Q: What chemical problem does this site pose for a binder?

A: The target, a DksA/TraR C4-type zinc finger domain-containing protein from Chloroflexota, presents a mostly helical surface where hydrophobic side chains lie among acidic and basic ones. A binder has to cover the greasy parts while leaving the charges paired or in water. Every structure and outcome here is computed rather than measured, and may be mistaken.

Q: The starting design is an 83-residue minibinder with two helices.

Target: MCDPVKKKLQDELQSALKELEQLDSRLQQKADYGPGKGDPAIYEWELTLALRQQAQAKVETTRQALQRLEEGRYGICERCSEAINPERLEALPLTTLCIKCARSQRR

Starting design: SKKKRKIRELLKAIKDAAQKQLIKEIARRLRRAADDDEGGDPEAAAARRKHLSKRIVKQVQKKMQDKFDEAEEILDALLEDDD

A model of the two together, with the target as the first chain:
């Protein structure tokens, strides 16, 4: 039986991995049309690469959140070590900063 | 609380809309660039398109990050005010 936070993060990870798989499939399909020939497919290729990079970053961040959970560090601010407000953590499950540290960093 | 639930719904909607808007905005800008750059040396055109696409992606990503940062600040300010 998984705790609810772990299941939520695992579901998020699976969704991001599925998105990566779909983007990789699109890249393989476009390679069959011969990118670099100056037609509109070349712009679709660059868009797909950018989306893949974004999805891969999401996978990495979600894996890091799962690791923090397993190590007992989830929900603890990485800068000041205080607990992260539970409502902030619910809205931003992948955050590693409490309210004060996050606001400071955004300034 | 009703206010906190509304804030969480707002952040989720903004995050979802920003992702969809990013995809649409990148596609739109790349489409316009393709329409404008039909002539000339194919190898030079491909290089310009690659450079332009990287610039457009950076611009849209920054715009969306700014929107997300603003929404996050609204959330944090409201959570601190409730304390």
């Amino acid at each position: 039986m998984c705790d609810p936070v772990k299941k939520k993060l695992q579901d998020e990870l699976q969704s991001a991995l599925k998105e990566l798989e779909q983007l990789d499939s699109r890249l393989q399909q476009k390679a069959d049309y011969g990118p670099g020939k100056g037609d509109p497919a070349i712009y679709e290729w660059e868009l797909t690469l950018a989306l893949r990079q974004q999805a891969q970053a999401k996978v990495e961040t979600t894996r890091q959140a799962l690791q923090r959970l397993e190590e007992g560090r989830y929900g603890i601010c990485e800068r000041c070590s205080e607990a992260i407000n539970p409502e902030r953590l619910e809205a931003l499950p992948l955050t590693t900063l409490c309210i004060k540290c996050a606001r400071s960093q955004r300034r | 609380s009703k206010k906190k639930r509304k804030i969480r719904e707002l952040l989720k909607a903004i995050k979802d809309a920003a992702q969809k808007q990013l995809i649409k905005e990148i596609a739109r800008r790349l489409r316009r660039a393709a329409d404008d750059d039909e002539g000339g040396d194919p190898e030079a055109a491909a290089a310009r398109r690659k450079h332009l696409s990287k610039r457009i992606v950076k611009q849209v990503q920054k715009k969306m990050q700014d929107k997300f940062d603003e929404a996050e600040e609204i959330l944090d300010a409201l959570l601190e005010d409730d304390d």

For binding, is the Q19K mutant an upgrade or a downgrade?

A: Neither; the prediction is a sideways move. Gln19, in the binder's first helix, has no steady target contact, while lysine forms a salt bridge with target Glu19. An exposed ion pair may barely repay the cost of shedding water. The edit is not kept.

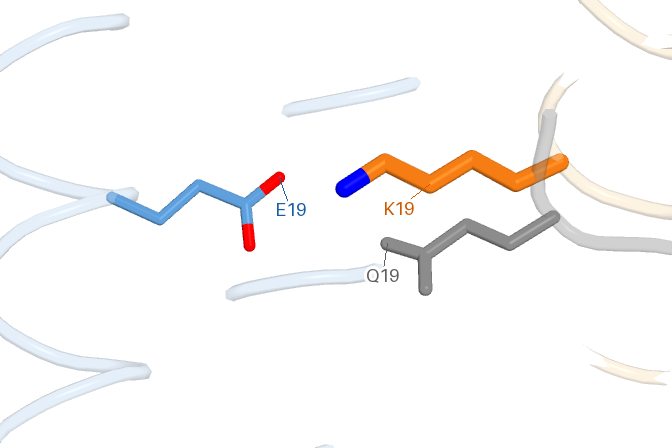
Q19K beside target Glu19, with the old side chain in gray, the new one in orange and the target in blue. Each close-up shows one of several predicted models, with close polar atoms joined by dashes; a bond that most other predictions lack is treated as absent in the text.

Q: Is binding diminished in the mutant with I26V, S53L and E73D?

A: Yes, predicted binding is greatly diminished. Valine loses the contact that binder Ile26 makes with target Leu47. In the second helix, Leu53 adds target Tyr43 to serine's contact with target Glu46, while the shorter Asp73 still pairs with target Arg106 but loses Arg103. Shortened reach may be the cost, though no single edit can be blamed. All three are dropped.

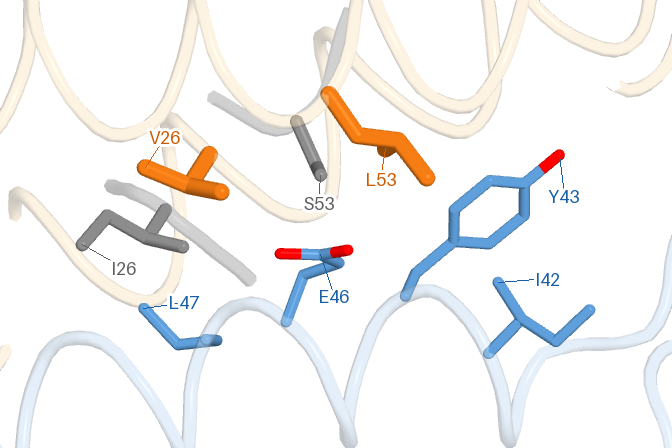
S53L and I26V with target Ile42, Tyr43, Glu46 and Leu47.

Q: Might the mutant with R49K and L79N be expected to bind more poorly?

A: Yes, much poorer binding is expected. In the starting design's second helix, Arg49 rests against target Tyr43, and Leu79 against target Glu87, Arg88 and Ile99. The mutant cannot be placed reliably, so its contacts are unknown. A small, polar asparagine plausibly covers that patch less well than leucine.

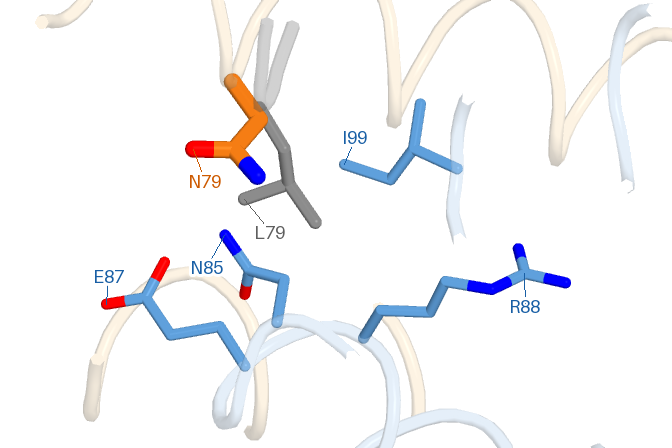
L79N, overlaid on the earlier design's pose, with target Asn85, Glu87, Arg88 and Ile99.

Q: Is E72Y with L79K and E80Q an upgrade over the best design so far?

A: No, it is a large predicted downgrade, with no dependable bound arrangement. Beforehand, binder Glu72 pairs with target Arg88 and Arg106, and binder Glu80 with target Arg103. Removing both acids and putting a positive charge at binder position 79 probably suits this basic patch badly. The starting design stays.

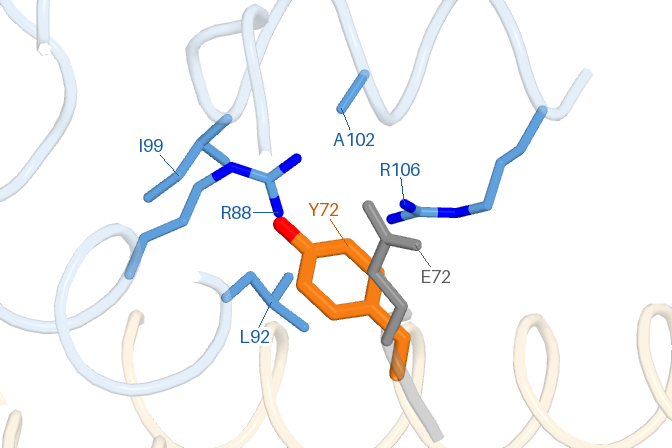
E72Y, superimposed on the earlier design's pose, with target Arg88, Leu92, Ile99, Ala102 and Arg106.

Q: Is A33R an upgrade?

A: No, a steep downgrade is predicted. Ala33, in the binder's first helix, only grazes target Tyr43, and the mutant's position on the target is uncertain. Since this edit comes alone, the loss belongs to it; perhaps there is too little room for a long, charged side chain.

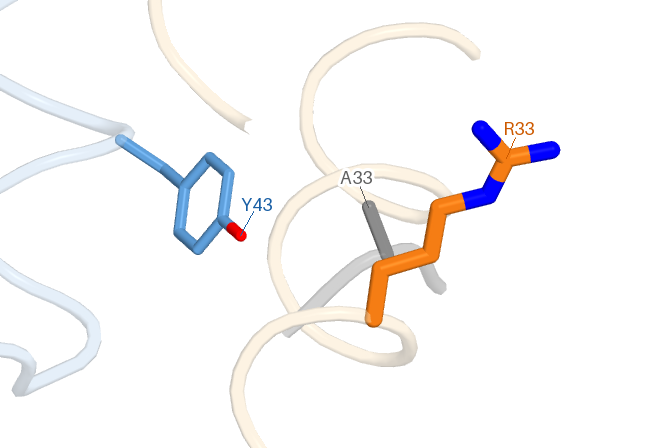
A33R, laid over the earlier design's pose, with target Tyr43.

Q: Is the mutant with A27R, L30F and A46D an upgrade or a downgrade?

A: A predicted upgrade, and all three edits carry forward. Where binder Ala27 only brushes target Leu47, arginine lies against it and pairs with target Glu44, despite the nearby positive charge of target Arg26. Binder Phe30 meets target Tyr43 as leucine does, now with an aromatic ring. In the second helix, Asp46 trades alanine's faint touch on target Ile42 for a hydrogen bond to the backbone of target Gly38. Together these apparently outweigh lost packing of binder Lys4 and Arg8 against target Glu87 and Ala91, respectively.

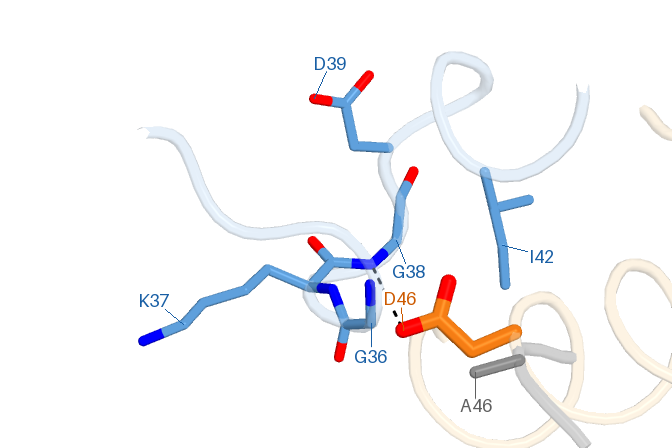
A46D with target Gly36, Lys37, Gly38, Asp39 and Ile42.

Q: Is binding diminished in the A77M mutant?

A: No, it is predicted to be about the same. Alanine and methionine at this second-helix position both just skim target Arg103, so the extra length seems to find nothing to hold. Alanine stays.

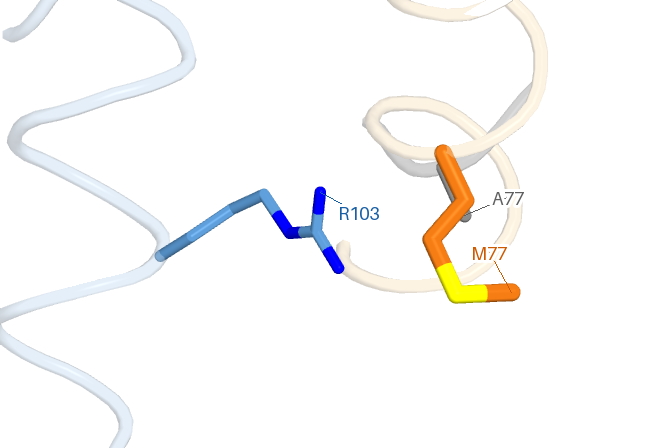
A77M beside target Arg103.

Q: Might E73K be expected to weaken binding?

A: No; modelled binding is similar. Binder Glu73 forms salt bridges with target Arg103 and Arg106, whereas lysine merely leans on Arg106. Binder Asp69 and Asp76 also lose some packing. The contacts do not explain this tolerance, though the binder's remaining acids may satisfy the arginines. The edit is set aside.

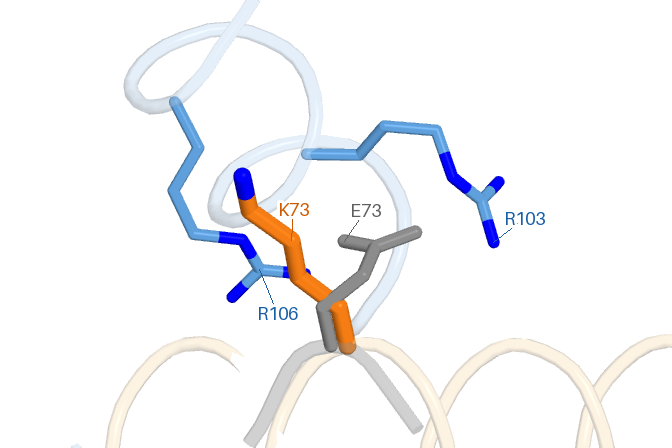
E73K with target Arg103 and Arg106.

Q: Are Q19N, F30L and L79T together an upgrade over the best design so far?

A: No, they are computed to be a major downgrade. By now binder Gln19 hydrogen-bonds to target Glu19 and touches Leu51, binder Phe30 meets target Tyr43, and binder Leu79 covers the patch around target Ile99. No trustworthy complex emerges for the mutant. The starting design already tolerates Leu30, so suspicion falls more on the other two edits.

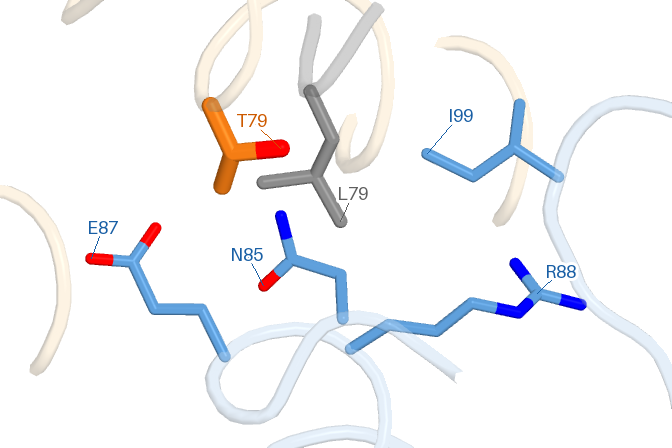
L79T with target Asn85, Glu87, Arg88 and Ile99.

Q: Is E72D with L79N an upgrade?

A: No, a severe downgrade is expected, again without a reliable placement. Aspartate keeps the charge of binder Glu72 but may not reach both target Arg88 and Arg106, and asparagine removes the hydrophobic cover on target Ile99. The repeated losses in mutants lacking binder Leu79 suggest that it matters, although none changes it alone.

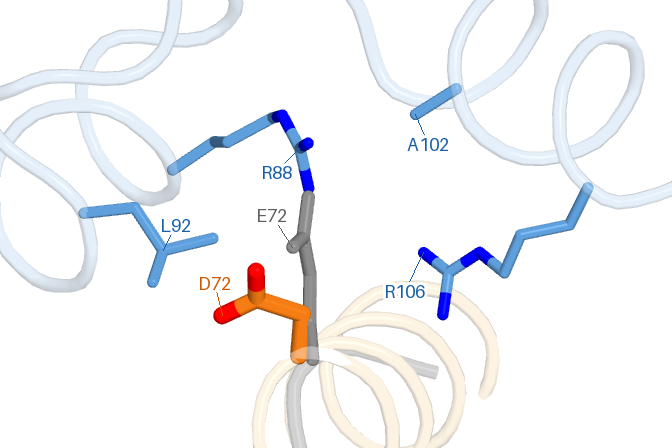
E72D with target Arg88, Leu92, Ala102 and Arg106.

Q: For binding, is V57I an upgrade or a downgrade?

A: An upgrade, by prediction, and it is kept. Val57, in the binder's second helix, touches target Glu46; isoleucine retains that and reaches target Ala50. Elsewhere, binder Phe30 gains target Leu47, binder Arg8 regains target Ala91, and binder Gln19 hydrogen-bonds to target Gln54. One extra carbon seems to fill a gap and help the binder settle.

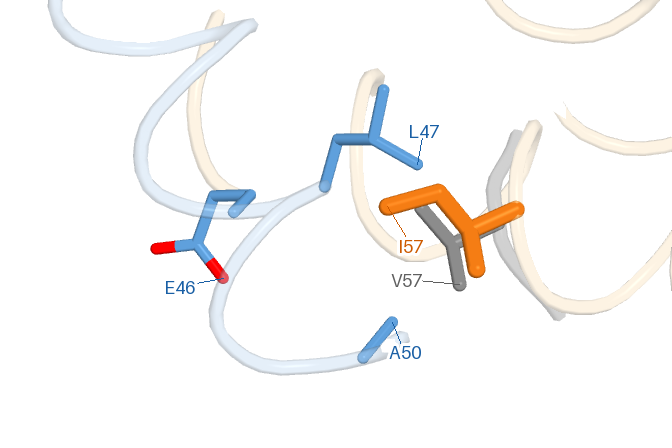
V57I with target Glu46, Leu47 and Ala50.

Q: Is binding diminished with D46Y and E73Y?

A: No, computed binding is roughly unchanged. Binder Asp46 now sits against target Gly36 and Ile42, and tyrosine instead meets Pro35 and Ile42, perhaps an even trade. Binder Tyr73 gives up glutamate's salt bridges and has no steady partner, again suggesting that those bridges are dispensable. Neither edit is kept.

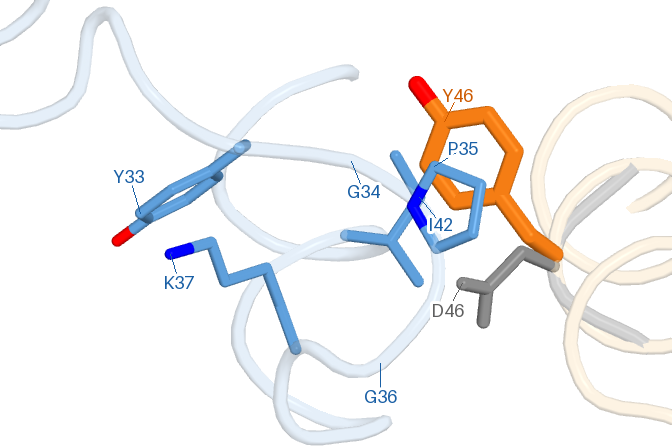
D46Y with target residues including Pro35, Gly36 and Ile42.

Q: Might the mutant with K15Y, R27E and E80W bind more poorly?

A: Yes, far poorer binding is expected. Binder position 15 goes from no steady contact to grazing target Lys58. Binder Glu27 loses arginine's hold on target Glu44 and Leu47, and may be repelled by Glu44. Binder Trp80 keeps target Ile99 and adds Lys100, but forfeits the salt bridge to target Arg103. The lost charge pairs are plausible causes, and the mutant is discarded.

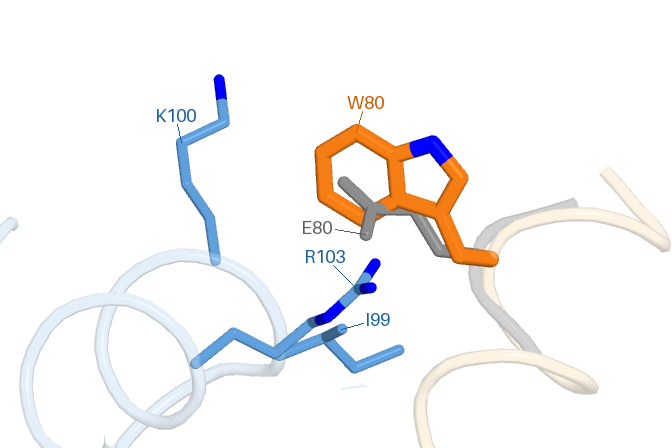
E80W with target Ile99, Lys100 and Arg103.

Q: Is R8V with F30M and A77N an upgrade over the best design so far?

A: No, it is modelled as a sideways move. In the first helix, Val8 loses arginine's salt bridge to target Glu87 but touches target Glu90 and Ala91, while Met30 keeps target Tyr43 and loses Leu47. Binder Asn77 turns a faint contact with target Arg103 into a hydrogen bond. Gains and losses may cancel, and nothing carries forward.

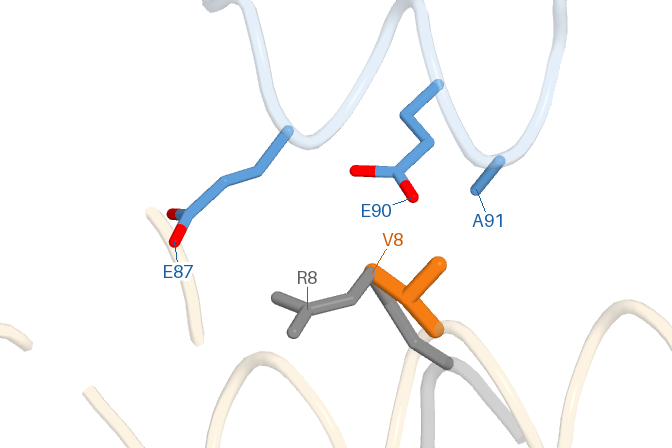
R8V with target Glu87, Glu90 and Ala91.

Q: Is A34R with K54R an upgrade?

A: Yes, a predicted upgrade, and both edits stay. Ala34, in the binder's first helix, scarcely reaches target Tyr43, whereas arginine lies against both Pro40 and Tyr43. In the second helix, Arg54 keeps lysine's packing against target Glu46 and adds a salt bridge, while binder Lys50 loses touch with that glutamate. Arginine's reach and broad charged tip could help at either position.

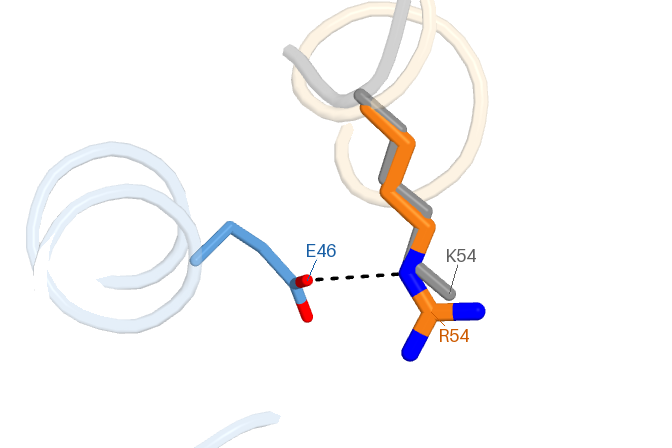
K54R beside target Glu46.

Q: Is the mutant with I23L and I26F an upgrade or a downgrade?

A: A large downgrade is predicted. Binder position 23 shifts from target Leu51 to Leu47, and binder Phe26 adds target Tyr43 to isoleucine's contact with Leu47. Binder Leu22 gains both target leucines, but binder Arg27 and Phe30 lose Leu47. The reshaped side chains may crowd out their neighbours, and both edits are dropped.

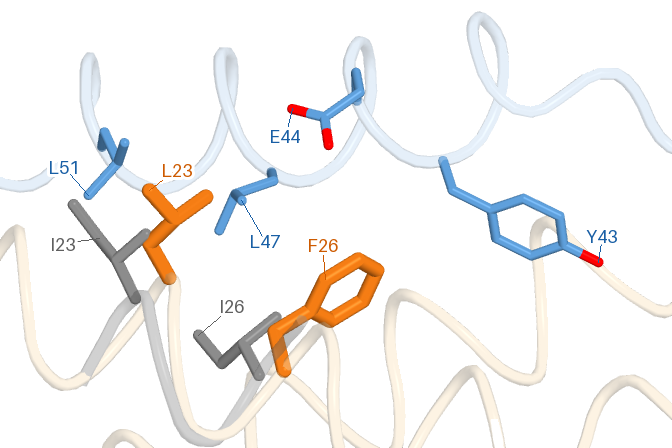
I26F and I23L with target Tyr43, Glu44, Leu47 and Leu51.

Q: Which design is best overall?

A: The one carrying A27R, L30F, A34R, A46D, K54R and V57I, which is predicted to bind far better than the start.

Final design: SKKKRKIRELLKAIKDAAQKQLIKEIRRRFRRARDDDEGGDPEAADARRKHLSRRIIKQVQKKMQDKFDEAEEILDALLEDDD

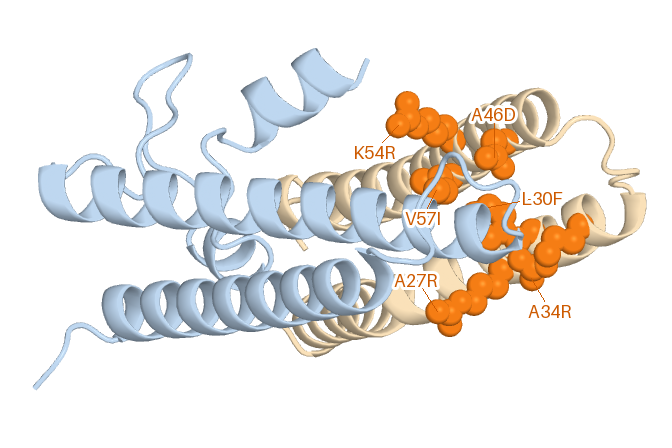
The whole final complex, with the target in pale blue, the binder in pale orange and side chains that differ from the start as orange spheres.

Q: What does this target want from a binder?

A: The predictions favor covering two patches. Around target Tyr43, Leu47, Ala50 and Leu51, they favor closely fitted hydrophobic side chains: binder Ile23, Ile26, Phe30 and Ile57. Binder arginines border these, with Arg27 and Arg54 pairing with target Glu44 and Glu46, and Arg34 and Arg49 lying against target Tyr43.

Around target Arg88, Arg103 and Arg106, they favor acids at binder positions 72, 76 and 80, with binder Leu79 against target Ile99. Binder positions 73 and 77 are more forgiving.

They disfavor arginine at binder position 33 and, on the less certain evidence of combined edits, polar replacements for Leu79, changes to Glu72 or Glu80, charge reversal at 27 and resizing Ile26. An added contact alone does not ensure better predicted binding.